The target was a PepSY domain-containing protein from Hyphomicrobiales.

Target sequence: MCSPAGVIAQSPLHTQPNQKEKQKLAEQIAAEGLNCPRVGVVDDAGKDDRGTMIRIHCRSLNGSASWDVRGIAAKGTDGLRFEAW

Starting binder sequence: SEEEELVKVSEEVRRRLIRRVREILRRKARRNPGIDVSEETVLENAARALSRYRQYRRAEARAQGGAAAQAQESDETILDKLVILAIIIINALN

Folding the sequences together gives this model.
Amino acid sequence: MCSPAGVIAQSPLHTQPNQKEKQKLAEQIAAEGLNCPRVGVVDDAGKDDRGTMIRIHCRSLNGSASWDVRGIAAKGTDGLRFEAW
Amino acid sequence: SEEEELVKVSEEVRRRLIRRVREILRRKARRNPGIDVSEETVLENAARALSRYRQYRRAEARAQGGAAAQAQESDETILDKLVILAIIIINALN
Repeated sequence: MCSPAGVIAQSPLHTQPNQKEKQKLAEQIAAEGLNCPRVGVVDDAGKDDRGTMIRIHCRSLNGSASWDVRGIAAKGTDGLRFEAW
Repeated sequence: SEEEELVKVSEEVRRRLIRRVREILRRKARRNPGIDVSEETVLENAARALSRYRQYRRAEARAQGGAAAQAQESDETILDKLVILAIIIINALN
């Protein structure tokens, strides 16, 4: 099966943070009053006037529930802000 | 090789990433003077971000049988992803 030129199979950046990275993200998310006890995969989620967006996948401690948190890397900053997805 | 072409990052993108990493480390160091902002540390963190991006793209290309190889990303998109990776990596060092 051939796809013609111009087919875009581009997926978001699909990165698995290491354990230290996951722990730090979870701590920072909690510090902003949000819940992400187990951080999973992080994807890029576009850009707007607030900055570069990432989608942080979260799971409950027992793994039975999942949801997302938005990270915002604002222009000119050295870190992330967080909000509910 | 074709896999090397898929994950090749231009020298311009590398320089811009290094500049962004330097800015990130310097800002963190203003709040935490124990953070190393030497050029060696800047280059090391930029290299870690590049290595992780290239490993991701290689794994993606292998899993999709080359479909990702056809999805060329602009230098601006590559840089955005590299900066995200660098922020995540550097954030965990504190």

Nothing here was measured: every structure and every effect on binding is a computed prediction.

The first step was Ile88Leu, in helix 4 of the binder. For this variant, the predicted strength of binding grew. Isoleucine had rested against target Glu21 and Val42, whereas leucine made light contact across target Thr15, Glu21, Leu25, Val42 and Ile54. Leucine branches farther from the backbone, which may suit this largely nonpolar patch between helix and strands. The variant became the running best.

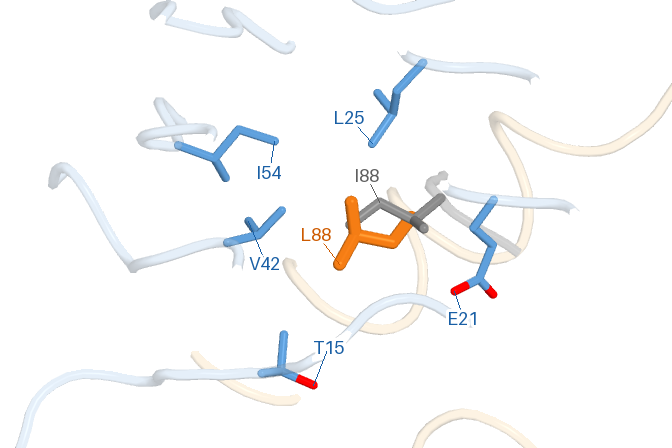
Ile88Leu beside target Thr15, Glu21, Leu25, Val42 and Ile54, with the old side chain gray, the new one orange and target residues blue. Here and below, any dashes link polar atoms that lie close in one sampled model; a bond that most other predictions lack is treated as absent in the text.

The next step combined Arg52Glu and Glu60Ile in helix 3 with Ala71Thr and Gln72Ile in a loop. My guess from the prediction is that these swaps greatly weakened binding. No reliable complex emerged. Binder Arg52 had formed a salt bridge with target Glu21, and binder Glu60 a hydrogen bond with target Ser11, while the loop positions contributed little. Placing an acid opposite Glu21 was a plausible cause, though it was not tested alone.

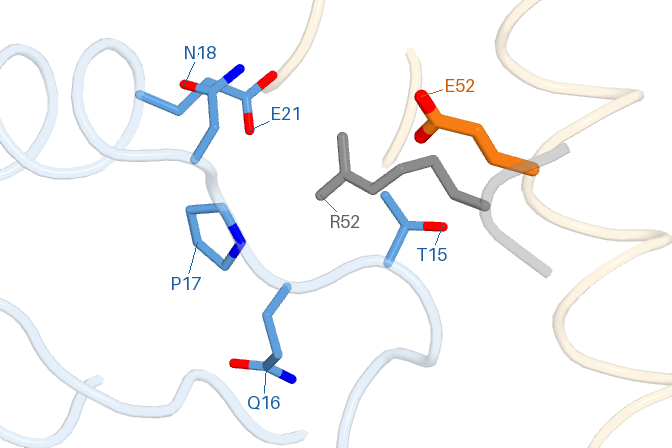
Arg52Glu with target Thr15, Gln16, Pro17, Asn18 and Glu21.

Leu85Gln followed, in helix 4. Predicted consequence of the swap: roughly preserved binding. Leucine had lain against target Leu13 and Thr15; glutamine instead hydrogen-bonded to the backbone of Thr15. The binder moved, gaining and losing contacts elsewhere, and these changes may have balanced out. The swap was not kept.

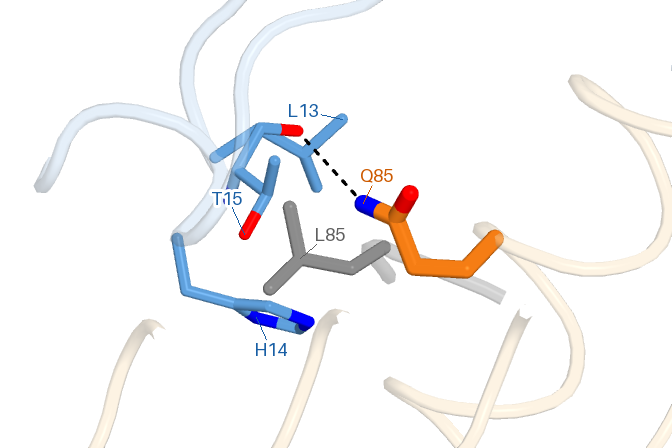
Leu85Gln with target Leu13, His14 and Thr15.

With Leu85Asp in place, the modelled binder appeared to match the running best. Aspartate also traded leucine's nonpolar contacts for a hydrogen bond to target Thr15, again with the binder repositioned. Since an amide and an acid were both tolerated, this position probably did not need to be hydrophobic. Leu85 stayed.

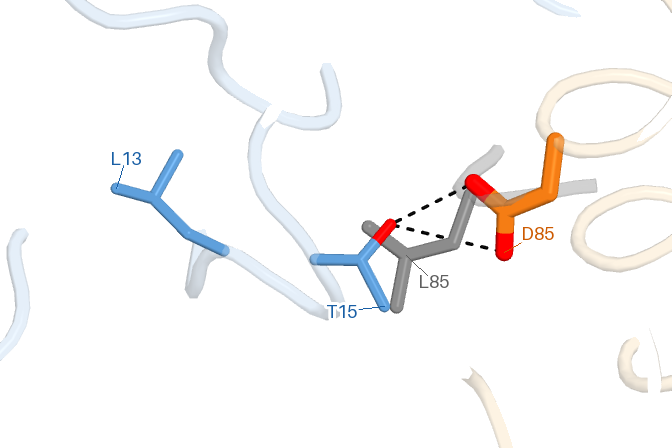
Leu85Asp with target Leu13 and Thr15.

Swapping in Asn91Asp, near the end of helix 4, was predicted to make the design a stronger binder. Aspartate kept the hydrogen bond to target Gln28 and leaned against target Lys24 instead of target Leu80. A negative charge near that lysine may have helped, although no salt bridge was seen and other contacts changed too. This became the running best.

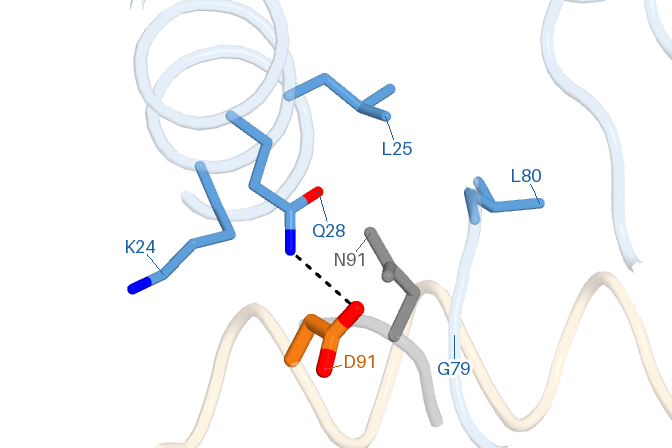
Asn91Asp with target Lys24, Leu25, Gln28, Gly79 and Leu80.

Ile24Met in helix 2 was then combined with Tyr56Trp, Glu60Gln and Gln64Arg in helix 3. For this variant, the computed strength of binding grew. The binder settled into a different position. Its Tyr56 had contacted target Pro12, Leu13 and His14, but Trp56 lay against target Asp43, Asp44 and Ile54 and hydrogen-bonded to the backbone of target Val42. Binder Glu60 had only grazed target Pro12, whereas Gln60 hydrogen-bonded to target Asp44, a partner likely to repel glutamate.

Binder Met24 touched target Asp78, as isoleucine had, and binder Arg64 found no steady partner. New salt bridges joined binder Arg27 to target Asp78 and binder Arg48 to target Glu21. No single swap could be credited, and all four were carried into the running best.

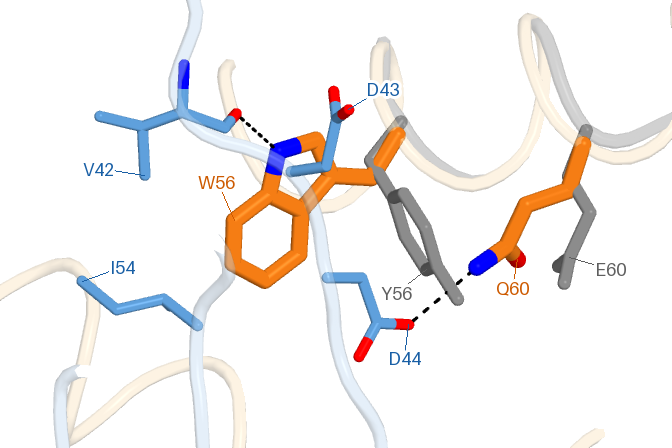
Tyr56Trp and Glu60Gln with target Val42, Asp43, Asp44 and Ile54, the old binder laid onto the new pose.

The next swap was Ile89Val, in helix 4. My guess, going by the model, is that it weakened binding. Both side chains only brushed target Glu21, and elsewhere binder Gln55 exchanged contact with target His14 for a hydrogen bond to target Thr15. The contacts did not explain the decline, and Ile89 was retained.

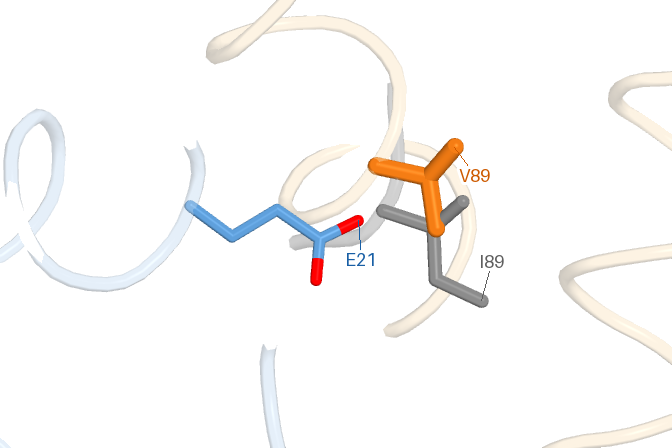
Ile89Val with target Glu21.

Ile84Phe also lay in helix 4. Its predicted consequence: severely weakened binding. Isoleucine had nestled among target Thr52, Met53, Ile54, Ala73 and Leu80, mostly on the strands, and with phenylalanine the binder could not be placed reliably. The site probably lacked room for a long, rigid side chain. The swap was dropped.

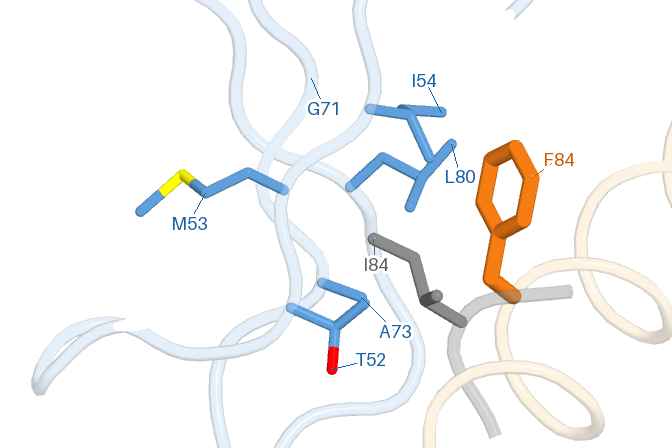
Ile84Phe with target Thr52, Met53, Ile54, Gly71, Ala73 and Leu80.

With Met24Phe, Arg27His, Arg48His and Leu88Ala in place, the binder was predicted to fall far short of the running best. Its placement became uncertain. The histidines replaced the arginines paired with target Asp78 and Glu21, and being shorter and mostly neutral, they would be poor substitutes. Alanine removed most of the side chain that had met target Glu21, Leu25 and Val42, while phenylalanine altered another contact with target Asp78. These effects could not be separated, and none of the swaps was kept.

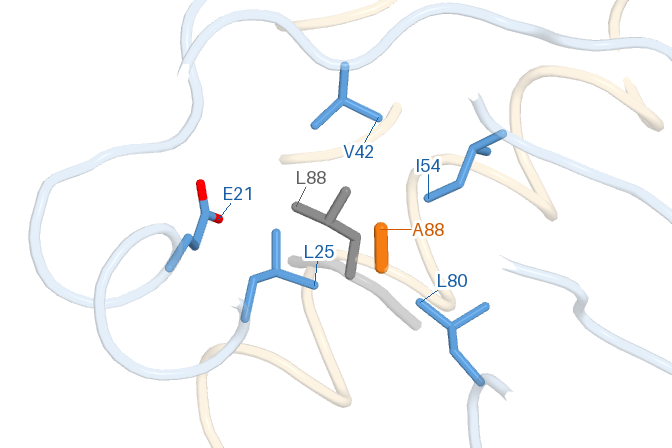
Leu88Ala with target Glu21, Leu25, Val42, Ile54 and Leu80.

Swapping in Arg48Asn, in helix 3, was expected to leave the design a weaker binder. The salt bridge to target Glu21 disappeared, and the short, neutral asparagine made no lasting contact. The binder also moved, and its Trp56 lost the hydrogen bond to target Val42. Arg48, which may have helped hold the helix in position, was retained.

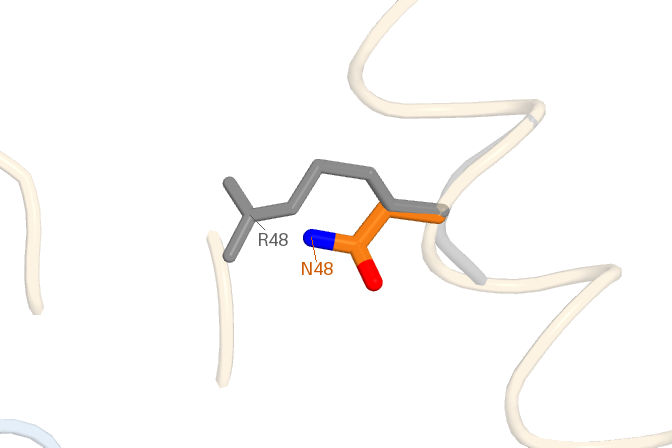
Arg48Asn, the old binder laid onto the new pose, with no target residue near enough to be drawn.

Met24Gln, Arg48Lys, Glu76Ile and Ile84Arg came together. For this variant, the predicted strength of binding shrank sharply. No trustworthy arrangement of the two chains was found. Binder Met24 had touched target Asp78, and lysine at 48 at least kept a positive charge for target Glu21. However, isoleucine at 76 could not keep the salt bridge to target Lys75, and arginine brought length and charge to the largely nonpolar site of binder Ile84. Either might have contributed, and the set was discarded.

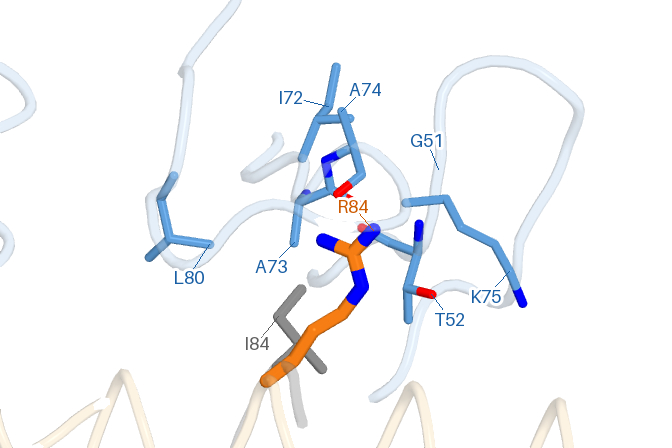
Ile84Arg with target Gly51, Thr52, Ile72, Ala73, Ala74, Lys75 and Leu80, the variant laid onto the earlier design's pose.

Leu88Val was tested next. My guess from the computation is that it greatly weakened binding. Valine still touched target Glu21 but no longer lay against target Leu25 and Val42. Together with the earlier advantage over isoleucine, this suggested that the patch suited leucine's reach and branching. Leu88 stayed.

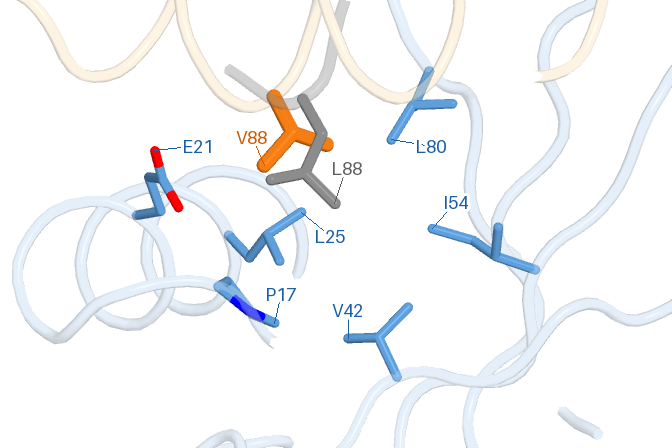
Leu88Val with target Pro17, Glu21, Leu25, Val42, Ile54 and Leu80.

Asp80Asn altered the early part of helix 4. Computed consequence: much weaker binding. Aspartate had formed salt bridges with target Lys47 and Lys75, whereas asparagine merely rested against Lys47. The binder was displaced, and its Arg27 and Arg48 lost their salt bridges as well. Because the two side chains are similar in size, the missing charge was the likely cause. Asp80 was kept.

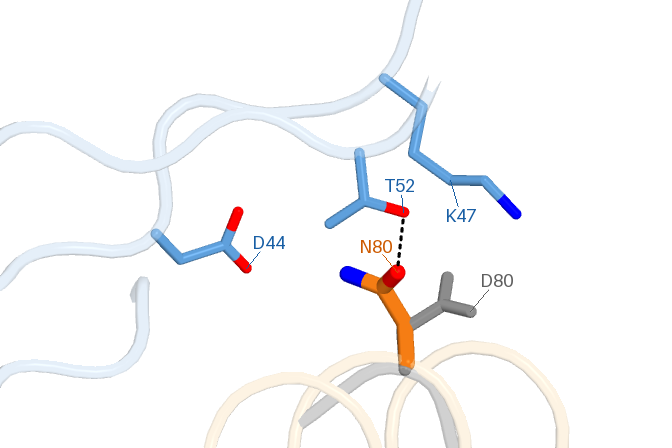
Asp80Asn with target Asp44, Lys47 and Thr52, the old binder laid onto the new pose.

With Arg48His, Leu88Val, Asp91Phe and Ala92Gly in place, the modelled binder appeared to underperform the running best by a wide margin. It had no dependable binding position. Leu88Val had been very costly alone and might have sufficed. In addition, histidine replaced a salt-bridge partner of target Glu21, phenylalanine could not hydrogen-bond to target Gln28, and glycine removed the methyl group that had met target Lys20 and Glu21. None was carried forward.

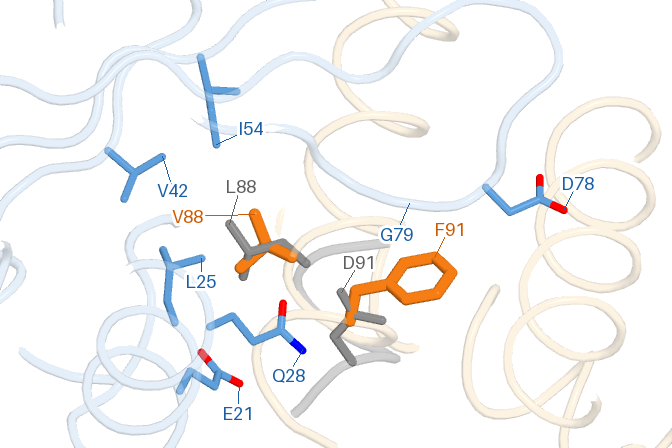
Leu88Val and Asp91Phe with target Glu21, Leu25, Gln28, Val42, Ile54, Asp78 and Gly79.

Swapping in Val7Gly, Trp56Tyr, Gln60Glu and Thr77Ala was predicted to yield a weaker binder. The restored binder Tyr56 and Glu60 left the target strand around Asp44 and returned to the stretch from target Ser11 to His14. Binder Ala77 lost threonine's hydrogen bond to target Lys47, while loop position 7 had no steady contact in either form. The result was consistent with a benefit from Trp56 and Gln60, but did not isolate it. The running best was unchanged.

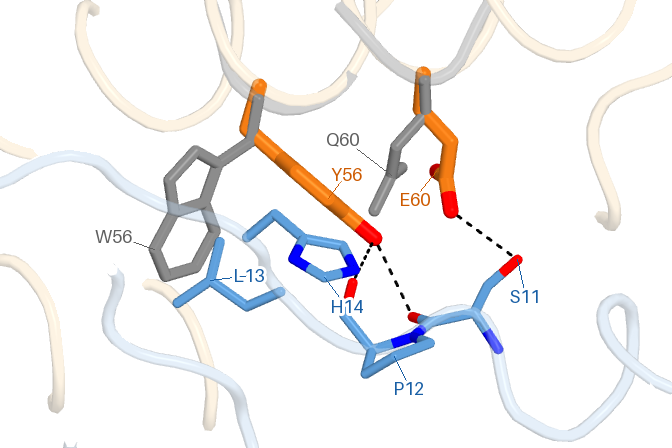
Trp56Tyr and Gln60Glu with target Ser11, Pro12, Leu13 and His14, the old binder laid onto the new pose.

For the Ile87Met variant, in helix 4, the expected strength of binding shrank. Isoleucine had sat against the target loop at Asp78, Gly79 and Leu80. Methionine reached target Ala73 but gave up Leu80, and binder Arg20 lost its hydrogen bond to the backbone of target Thr77. The longer, more flexible side chain may have fitted this loop less snugly. Ile87 stayed.

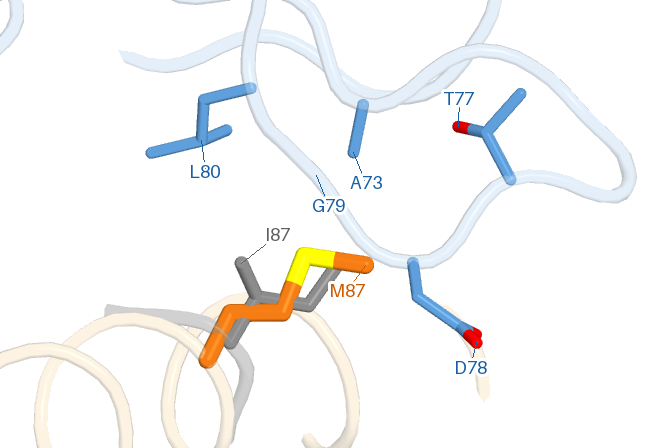
Ile87Met with target Ala73, Thr77, Asp78, Gly79 and Leu80.

Lys81Ala was another helix 4 swap. My guess, based on the prediction, is that it weakened binding severely. Lysine had lain against target Asp44 and formed a salt bridge with it; alanine touched target Pro12 instead. The binder changed position, losing the salt bridges of its Arg27 and Arg48, which suggested that the lysine helped anchor the wider interface. It was retained.

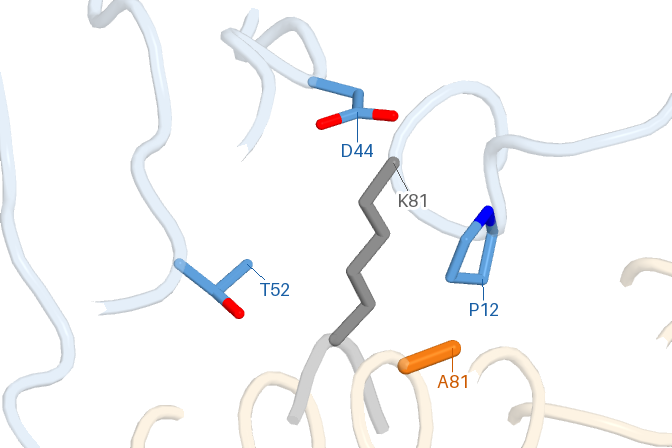
Lys81Ala with target Pro12, Asp44 and Thr52.

Arg20Val, Asp80Met, Leu88Met and Ala92Pro were applied together. Predicted consequence of the set: greatly weakened binding. The complex could not be modelled with confidence. Binder Arg20 had hydrogen-bonded to the backbone of target Thr77, which valine's side chain cannot do, and methionine at 80 lacked the charge for target Lys47 and Lys75. Methionine at 88 changed the shape facing target Leu25 and Val42, and proline could have distorted the end of helix 4. Individual effects remained unresolved, and the set was dropped.

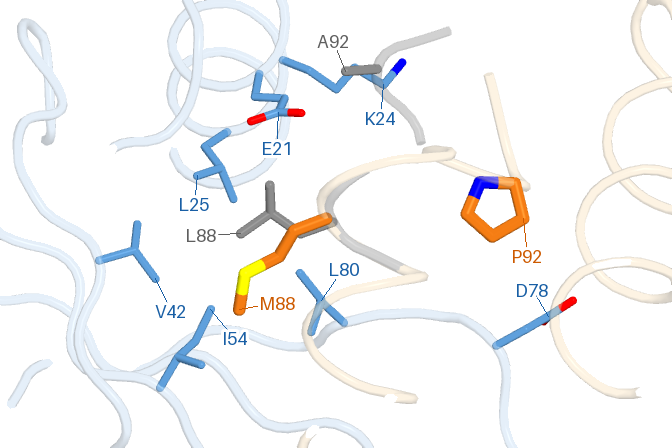
Leu88Met and Ala92Pro with target Glu21, Lys24, Leu25, Val42, Ile54, Asp78 and Leu80, the variant laid onto the earlier design's pose.

The best design overall carried Ile24Met, Tyr56Trp, Glu60Gln, Gln64Arg, Ile88Leu and Asn91Asp. It was predicted to bind far better than the starting binder, with a confidently modelled interface.

Final binder sequence: SEEEELVKVSEEVRRRLIRRVREMLRRKARRNPGIDVSEETVLENAARALSRYRQWRRAQARARGGAAAQAQESDETILDKLVILAILIIDALN

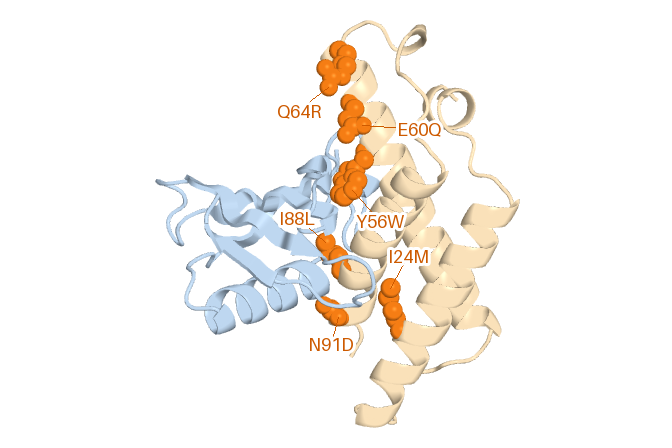
The whole final complex, with the target pale blue, the binder pale orange and side chains that differ from the start as orange spheres.

The predictions favored a binder whose helix 4 presented closely fitted aliphatic side chains: Ile84 against the target strands at Thr52 to Ile54, Ile87 against the target loop at Asp78 to Leu80, and Leu88 against target Leu25 and Val42. Around these, they favored complementary charges, with binder Asp80 facing target Lys47 and Lys75, binder Lys81 facing target Asp44, binder Arg48 facing target Glu21, and binder Asp91 near target Lys24 and Gln28. Binder Trp56 and Gln60 along target Val42 to Asp44 were supported only as part of combined swaps, as were the salt bridges from binder Arg27 to target Asp78 and from binder Arg52 to target Glu21.

Binder position 85 tolerated polar side chains when tested. The predictions disfavored a bulky ring at binder position 84, methionine at 87, valine at 88 or 89, and removal of the charge at 48, 80 or 81.